Editing a nanobody against a Phycisphaerae nucleotidyltransferase

The target is a nucleotidyltransferase from Phycisphaerae, possibly just one domain of it: MVKQELTTRLRTAIEHSPYRPSIKSVAVFGSHLHGTAGPDSDIDVLIDFTPEATIGLLEFIEIQEQLTAALGRKVDLLTPQSLSKYFRNQVLHEAQPVYEA

The starting nanobody, numbered sequentially along its chain, was: QVQLAESGGGLVQPGGSLRLSCSASGGVFNFSIMGWYRQAPGKQRELVASIFRHSNSATNYADSVKGRFTISRDNVEKRVYLEMNNLKPEDTAVYYCNALERFTLYWGQGTQVTVSS

Predicted starting complex, target first:
Amino acid sequence: MVKQELTTRLRTAIEHSPYRPSIKSVAVFGSHLHGTAGPDSDIDVLIDFTPEATIGLLEFIEIQEQLTAALGRKVDLLTPQSLSKYFRNQVLHEAQPVYEA
Amino acid sequence: QVQLAESGGGLVQPGGSLRLSCSASGGVFNFSIMGWYRQAPGKQRELVASIFRHSNSATNYADSVKGRFTISRDNVEKRVYLEMNNLKPEDTAVYYCNALERFTLYWGQGTQVTVSS
């Protein structure tokens, strides 16, 4: 179970992002989901964009940096399409939703 | 140590076609997202197209190039391509390949595309 403070900070950062209109959903997965993360662990965040979104590498890294600043830890930002199909199914099953448009 | 190198630029007449290629060396080819940006004289660098690693349908295009340009990715050959069709004078720019590996953004040195009659 992901800590409430972390999910609140993440949701707030998304809601205030200039990219919010392009963001369909955001979820947390990995070690922070299971409470096994150390204090210095990266936070694995799954982001899905709307079909209308035009998100290039510069926009993608800007979102990642905004979330990193908001959480005070490095955010490893991933999309469902950046995962292999096996790992993708596992991540989608276990991820905890944080934001939905 | 990762290096990106573009090729395939040149001079072409309006309505013509070019295929840009970007090769990656000096590392493992595992970028989550790769893409093409361009910069025309006196303008800011702008997105042209991007593609995710497992990318059967996960491509993005600038509105100005939709329907004319196609990005594709070959993970075996460690390349990303940009097929440019029906080229217009406003497509004249230096085209840059880029790639993201977790927290590190890599850029190529650019290849010139000139569309002129």

All structures and binding effects here were inferred by computation, not observed in experiments.

1. With R102H in CDR3, the binder was predicted to hold the target more loosely than the starting sequence, which remained the working design. The edit traded a long, positively charged side chain for a shorter, mostly neutral ring. Neither sequence settled into a reliable pose, so I couldn't tie the loss to a contact.

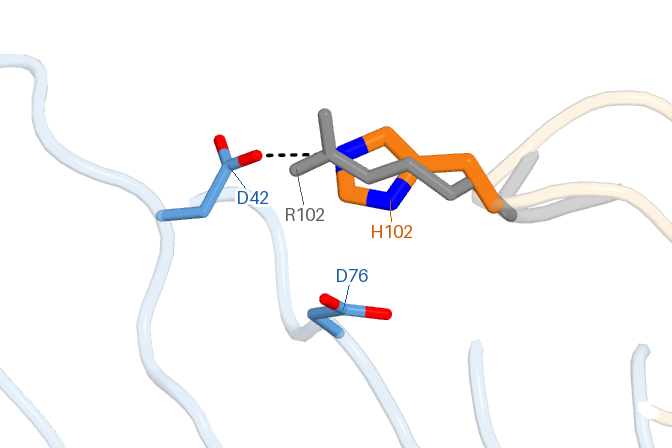
R102H is shown near target D42 and D76, with the old side chain gray, the new one orange and target residues blue. Dashes in these pictures mark polar contacts in a single prediction; the description keeps to bonds found in a majority of the models.

2. The next variant paired F52R and R53I in CDR2, and the computed verdict was destabilizing for binding. In effect, the positive charge moved back one position and an aromatic ring gave way to a branched aliphatic group. The binder's placement stayed uncertain, and neither edit could be blamed individually.

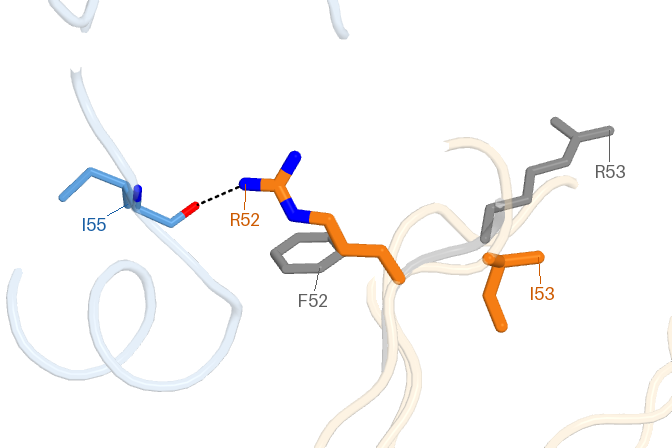
F52R and R53I are shown with target I55, the old binder laid onto the new pose.

3. Assessed together, S32I in CDR1 and L100V and F103D in CDR3 were predicted to underperform the working design. They made a polar position greasy, shortened a hydrophobic side chain and replaced a ring with an acid. Any of these could have mattered, and there were no trustworthy contacts to decide among them.

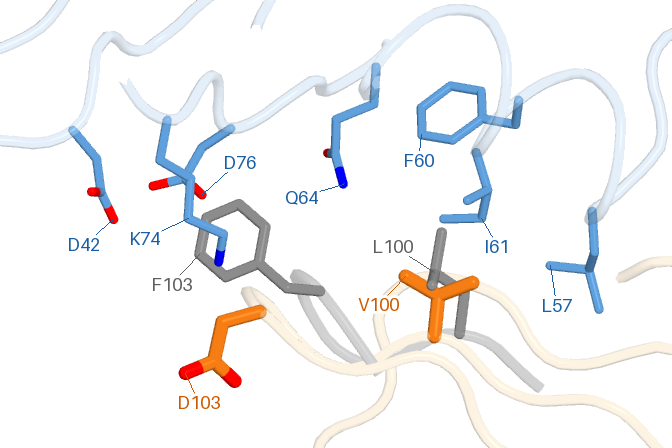
F103D and L100V are shown with target D42, L57, F60, I61, Q64, K74 and D76.

4. If I had to sum up the prediction for F52T in a word, it would be worse. Again the model offered no dependable pose. Still, both variants that removed the binder's F52 had fallen behind, this one with no other edit involved, which suggested that the large aromatic side chain was useful.

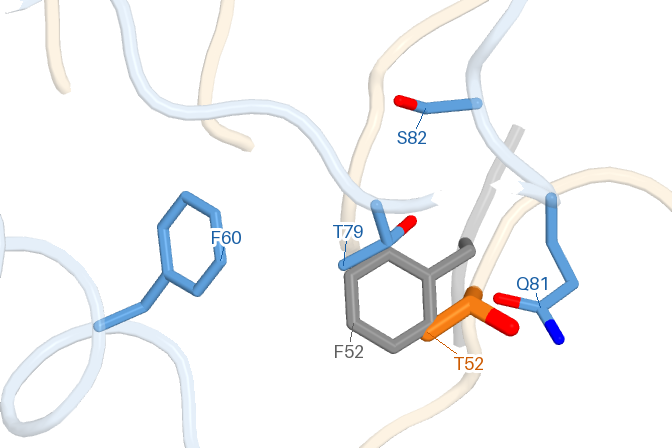
F52T is shown with target F60, T79, Q81 and S82.

5. After I33L in CDR1, predicted binding deteriorated. Isoleucine and leucine are equally large and similarly hydrophobic, but isoleucine branches closer to the backbone. Shape may therefore have mattered at this position, although the poses were too uncertain to show how.

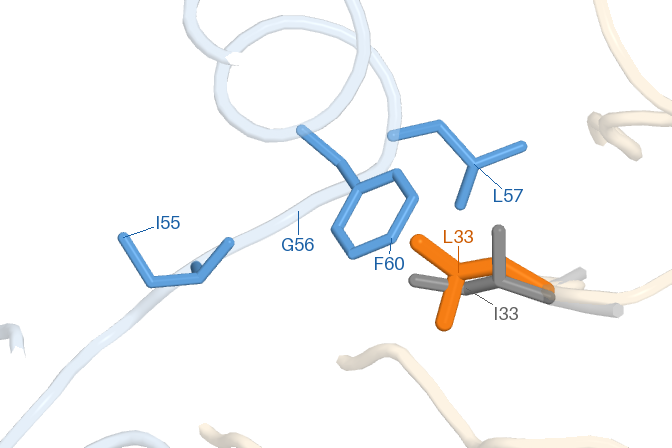
I33L is shown with target I55, G56, L57 and F60.

6. With S50T in CDR2 and F103W in CDR3, the binder was expected to bind about as well as the working design. Unlike the starting sequence, this variant did yield a credible pose. Its T50 rested against target G56 and L57, while its W103 lay against target Q64, E65, T68 and K74 and hydrogen-bonded to the backbone of V75. A large ring could evidently fit there, but the contacts brought no clear advantage, and neither edit was kept.

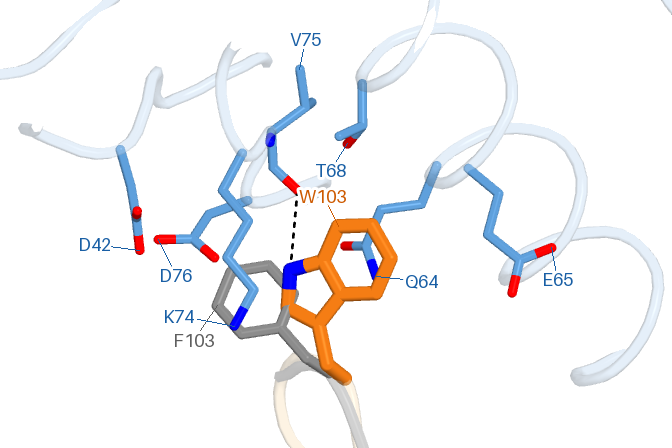
F103W is shown with target D42, Q64, E65, T68, K74, V75 and D76.

7. For H54N in CDR2, the computed verdict was neutral for binding. Asparagine is smaller than histidine but can likewise donate and accept hydrogen bonds, so it may have been an adequate stand-in. No well-defined pose was available to check that, and the working design kept H54.

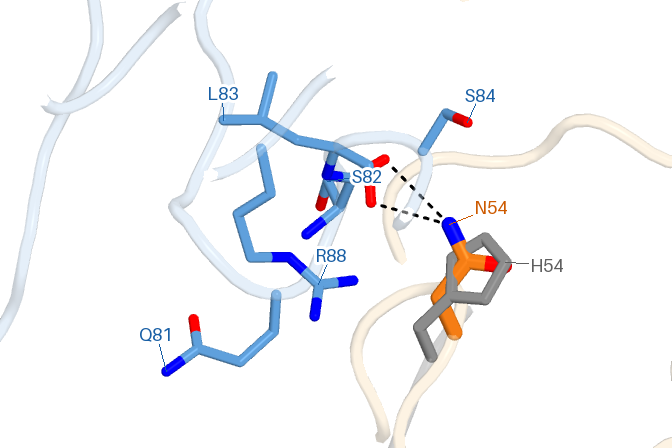
H54N is shown with target Q81, S82, L83, S84 and R88.

8. The variant with G35L, at the end of CDR1, was predicted to fall short of the working design. Putting leucine where there had been no side chain could crowd neighboring binder residues or the approach to the target. That was only a guess, since the docking remained unresolved.

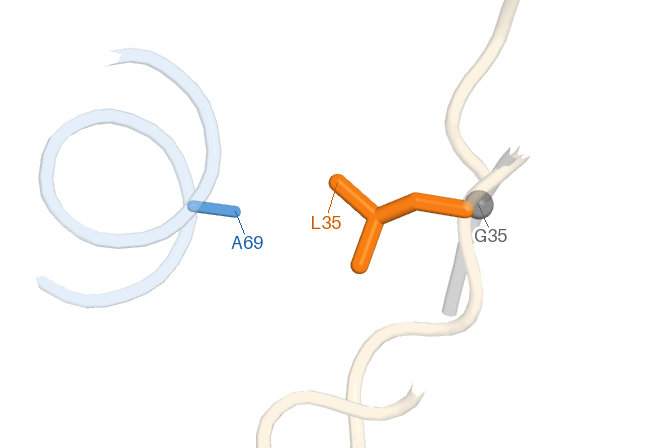
G35L is shown with target A69, the old binder laid onto the new pose.

9. In a word, the prediction for A58G in CDR2 was better, and this variant became the working design. The binder now had a credible pose, in which its G58 only grazed target Q81. So light a contact hardly explained the gain. Losing the methyl group may have made room, or glycine's backbone freedom may have let CDR2 settle differently.

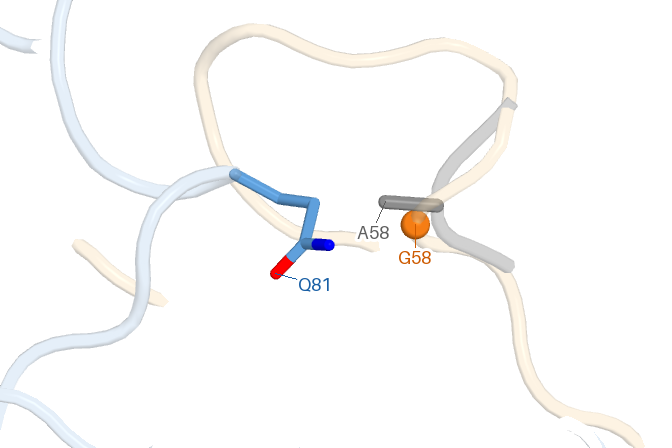
A58G is shown with target Q81.

10. Modelled binding improved after S32N in CDR1 and E101N in CDR3, and both were carried forward. The binder's S32 had only brushed target L78 and S82, whereas the longer N32 sat properly against S82. Binder position 101 had no consistent contact before or after, though the edit did remove a negative charge. Elsewhere, the binder's framework N60 picked up a contact with target I55. The extra reach at position 32 was a plausible contributor, but the edits were not tested apart.

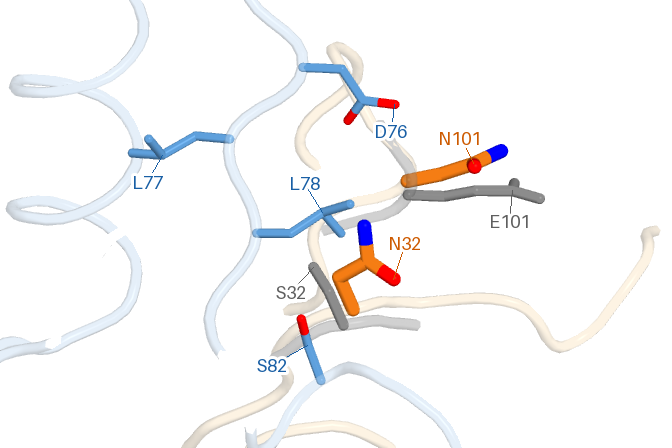
S32N and E101N are shown with target D76, L77, L78 and S82.

11. With R53G and S57D in CDR2 and F103Y in CDR3, the binder was predicted to grip the target more tightly, and this became the working design. The binder's F103 had packed against target D42, Q64, K74, V75 and D76. Y103 kept Q64 and K74 and hydrogen-bonded to D42, a natural job for a hydroxyl beside a carboxylate. Binder R53 had leaned on target S82, while G53 just skimmed T79, Q81 and S82, and binder position 57 stayed off the interface. The binder's N32 gained a hydrogen bond to the target's L77 backbone, its I33 met target G56, and its L47 met target T54. Meanwhile, binder F52 lost target S82, and binder H54 lost target L83 and S84. With so much shifting, no single edit could take the credit.

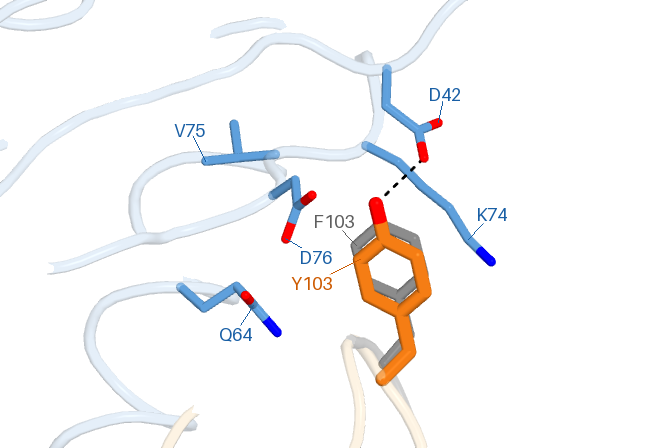
F103Y is shown with target D42, Q64, K74, V75 and D76.

12. The computed verdict on Y103Q was destabilizing for binding. The glutamine still touched target K74 and formed hydrogen bonds to D76 and the V75 backbone, but it gave up tyrosine's bond to D42 and its packing on Q64. Binder N60 gained target T54, while binder I33 lost target G56. My reading was that hydrogen bonds from a flexible side chain could not replace a rigid ring that both covered this polar patch and bonded to it.

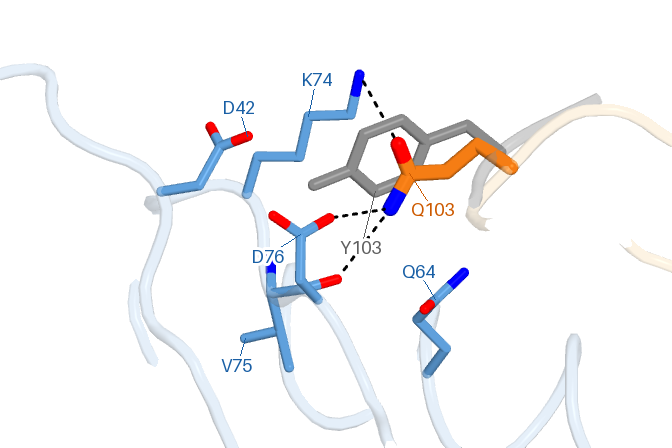
Y103Q is shown with target D42, Q64, K74, V75 and D76.

13. Taken together, I33Y, L100F and Y103M were predicted to underperform the working design. Binder Y33 kept target L57 and F60, lost G56, and added packing and a hydrogen bond at S82 plus a bond to the L77 backbone. Binder F100 retained target L57 and I61 but lost leucine's contact with F60. M103 held no steady contact, abandoning target D42, Q64 and K74. Binder L47 gained target I55, and binder F52 gained G56 and a backbone hydrogen bond to T79 but lost F49. The binder's N32 also lost its bond to target L77, and its R102 backbone lost one to target Q64. Removing Y103 was a likely cost given the previous variant, though the bulkier residues at 33 and 100 may have contributed.

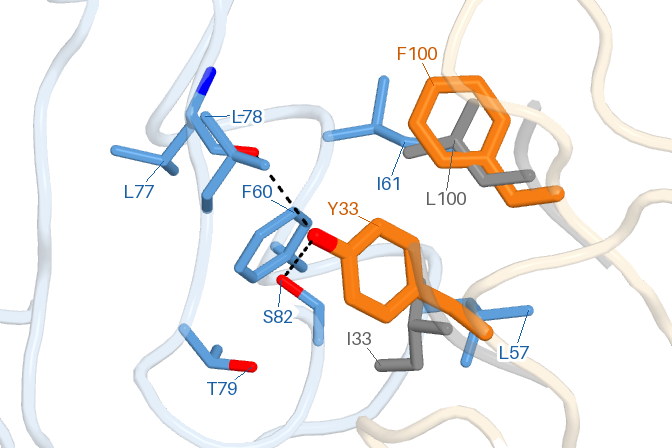
I33Y and L100F are shown with target L57, F60, I61, L77, L78, T79 and S82.

14. I would sum up the prediction for I33H with S55A, the latter in CDR2, as neutral, and neither was kept. Binder H33 preserved isoleucine's packing on target L57 and F60 but not G56, and A55 dropped serine's faint contact with target Q81. Binder Y37 gained target G56, L47 gained target I55, and L105 moved from target I61 to L58. The binder's N32 lost its bond to the target's L77 backbone, and its H54 lost packing on target S82. These changes may simply have balanced out, with histidine's flat ring covering much of the same hydrophobic surface.

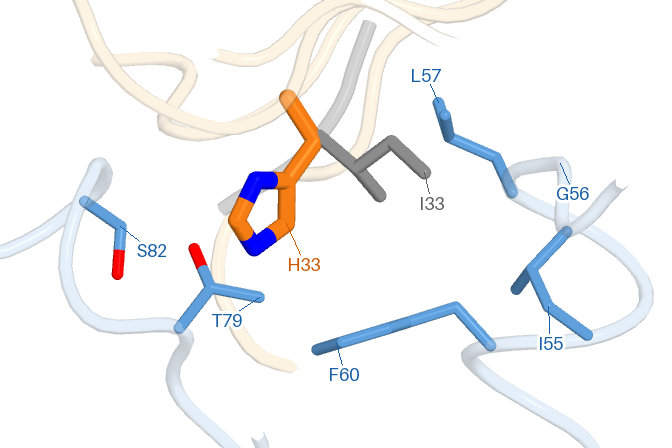
I33H is shown with target I55, G56, L57, F60, T79 and S82.

15. Predicted binding deteriorated after G58F. The new ring packed against target Q81, which glycine had scarcely reached, and binder N32 gained packing on target S82. However, the hydrogen bonds from binder N32 to the target's L77 backbone and from the binder's R102 backbone to target Q64 disappeared, as did binder I33's contact with target G56. Glycine had now beaten both alanine and phenylalanine, which suggested that this position needed clearance or backbone freedom more than extra contact.

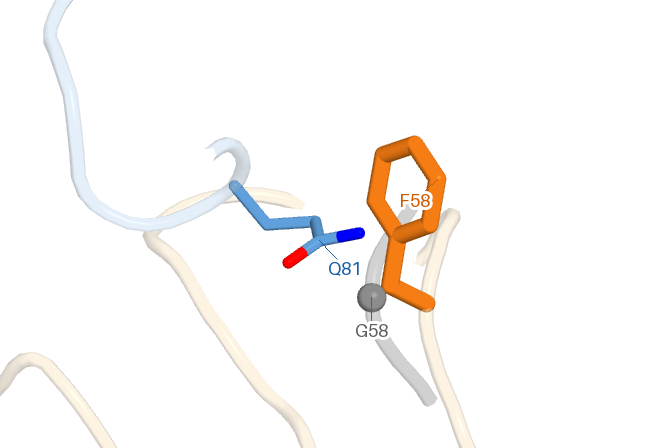
G58F is shown with target Q81.

16. With L105P in CDR3, the binder was predicted to bind more tightly, and the edit was kept. Proline packed against target L57 and I61, just as leucine had. Elsewhere, binder N32 gained target F60 and binder L47 gained target I55. Since position 105 kept the same partners, I inferred that proline's constrained backbone may have steadied CDR3 while its ring still supplied a hydrophobic surface.

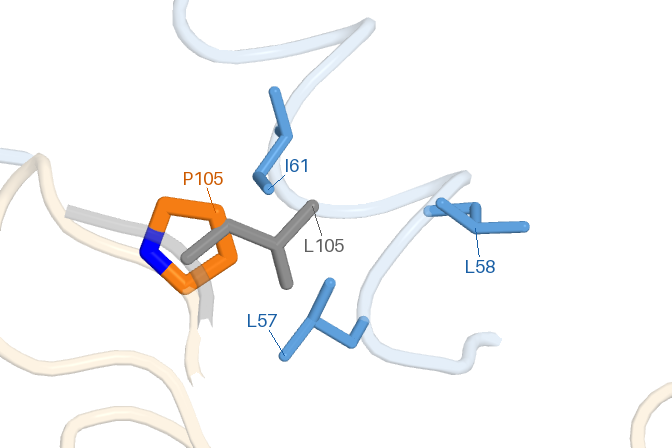
L105P is shown with target L57, L58 and I61.

That variant was the best overall, with a confidently modelled interface and far better predicted binding than the start. It carried S32N, R53G, S57D, A58G, E101N, F103Y and L105P.

Its sequence was: QVQLAESGGGLVQPGGSLRLSCSASGGVFNFNIMGWYRQAPGKQRELVASIFGHSNDGTNYADSVKGRFTISRDNVEKRVYLEMNNLKPEDTAVYYCNALNRYTPYWGQGTQVTVSS

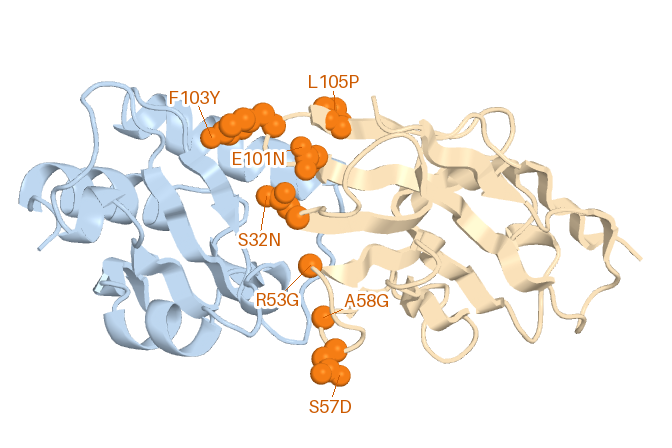
The final complex is shown with the target pale blue, the binder pale orange and the side chains that differ from the start as orange spheres.

For this target, the predictions favor hydrophobic cover over the helical patch of L57, L58, F60 and I61. In the final model, binder I33, L100, P105 and framework W107 supplied it, with N98 also against target L57. Binder F52 spanned target F49, I55, F60, T79 and Q81, and framework L47 lay along the target's T54 to G56 loop.

Around that patch, they favor polar groups that can meet the target's backbone. Binder Y37 bonded to the backbone of target L57 and L58 and also to E59, binder S50 and N60 to the I55 backbone, and binder N32 to the L77 backbone. Binder H54 paired backbone to backbone with target Q81. At the target's acidic D42 and D76, the models favor arginine at binder position 102, which formed salt bridges to both, and an aromatic at 103, with tyrosine adding a hydrogen bond to D42.

The predictions also favor glycine at binder position 58 and proline at 105. They argue against the single edits R102H, F52T, I33L, G35L, G58F and Y103Q, and against assuming that a new contact helps when established ones are lost around it.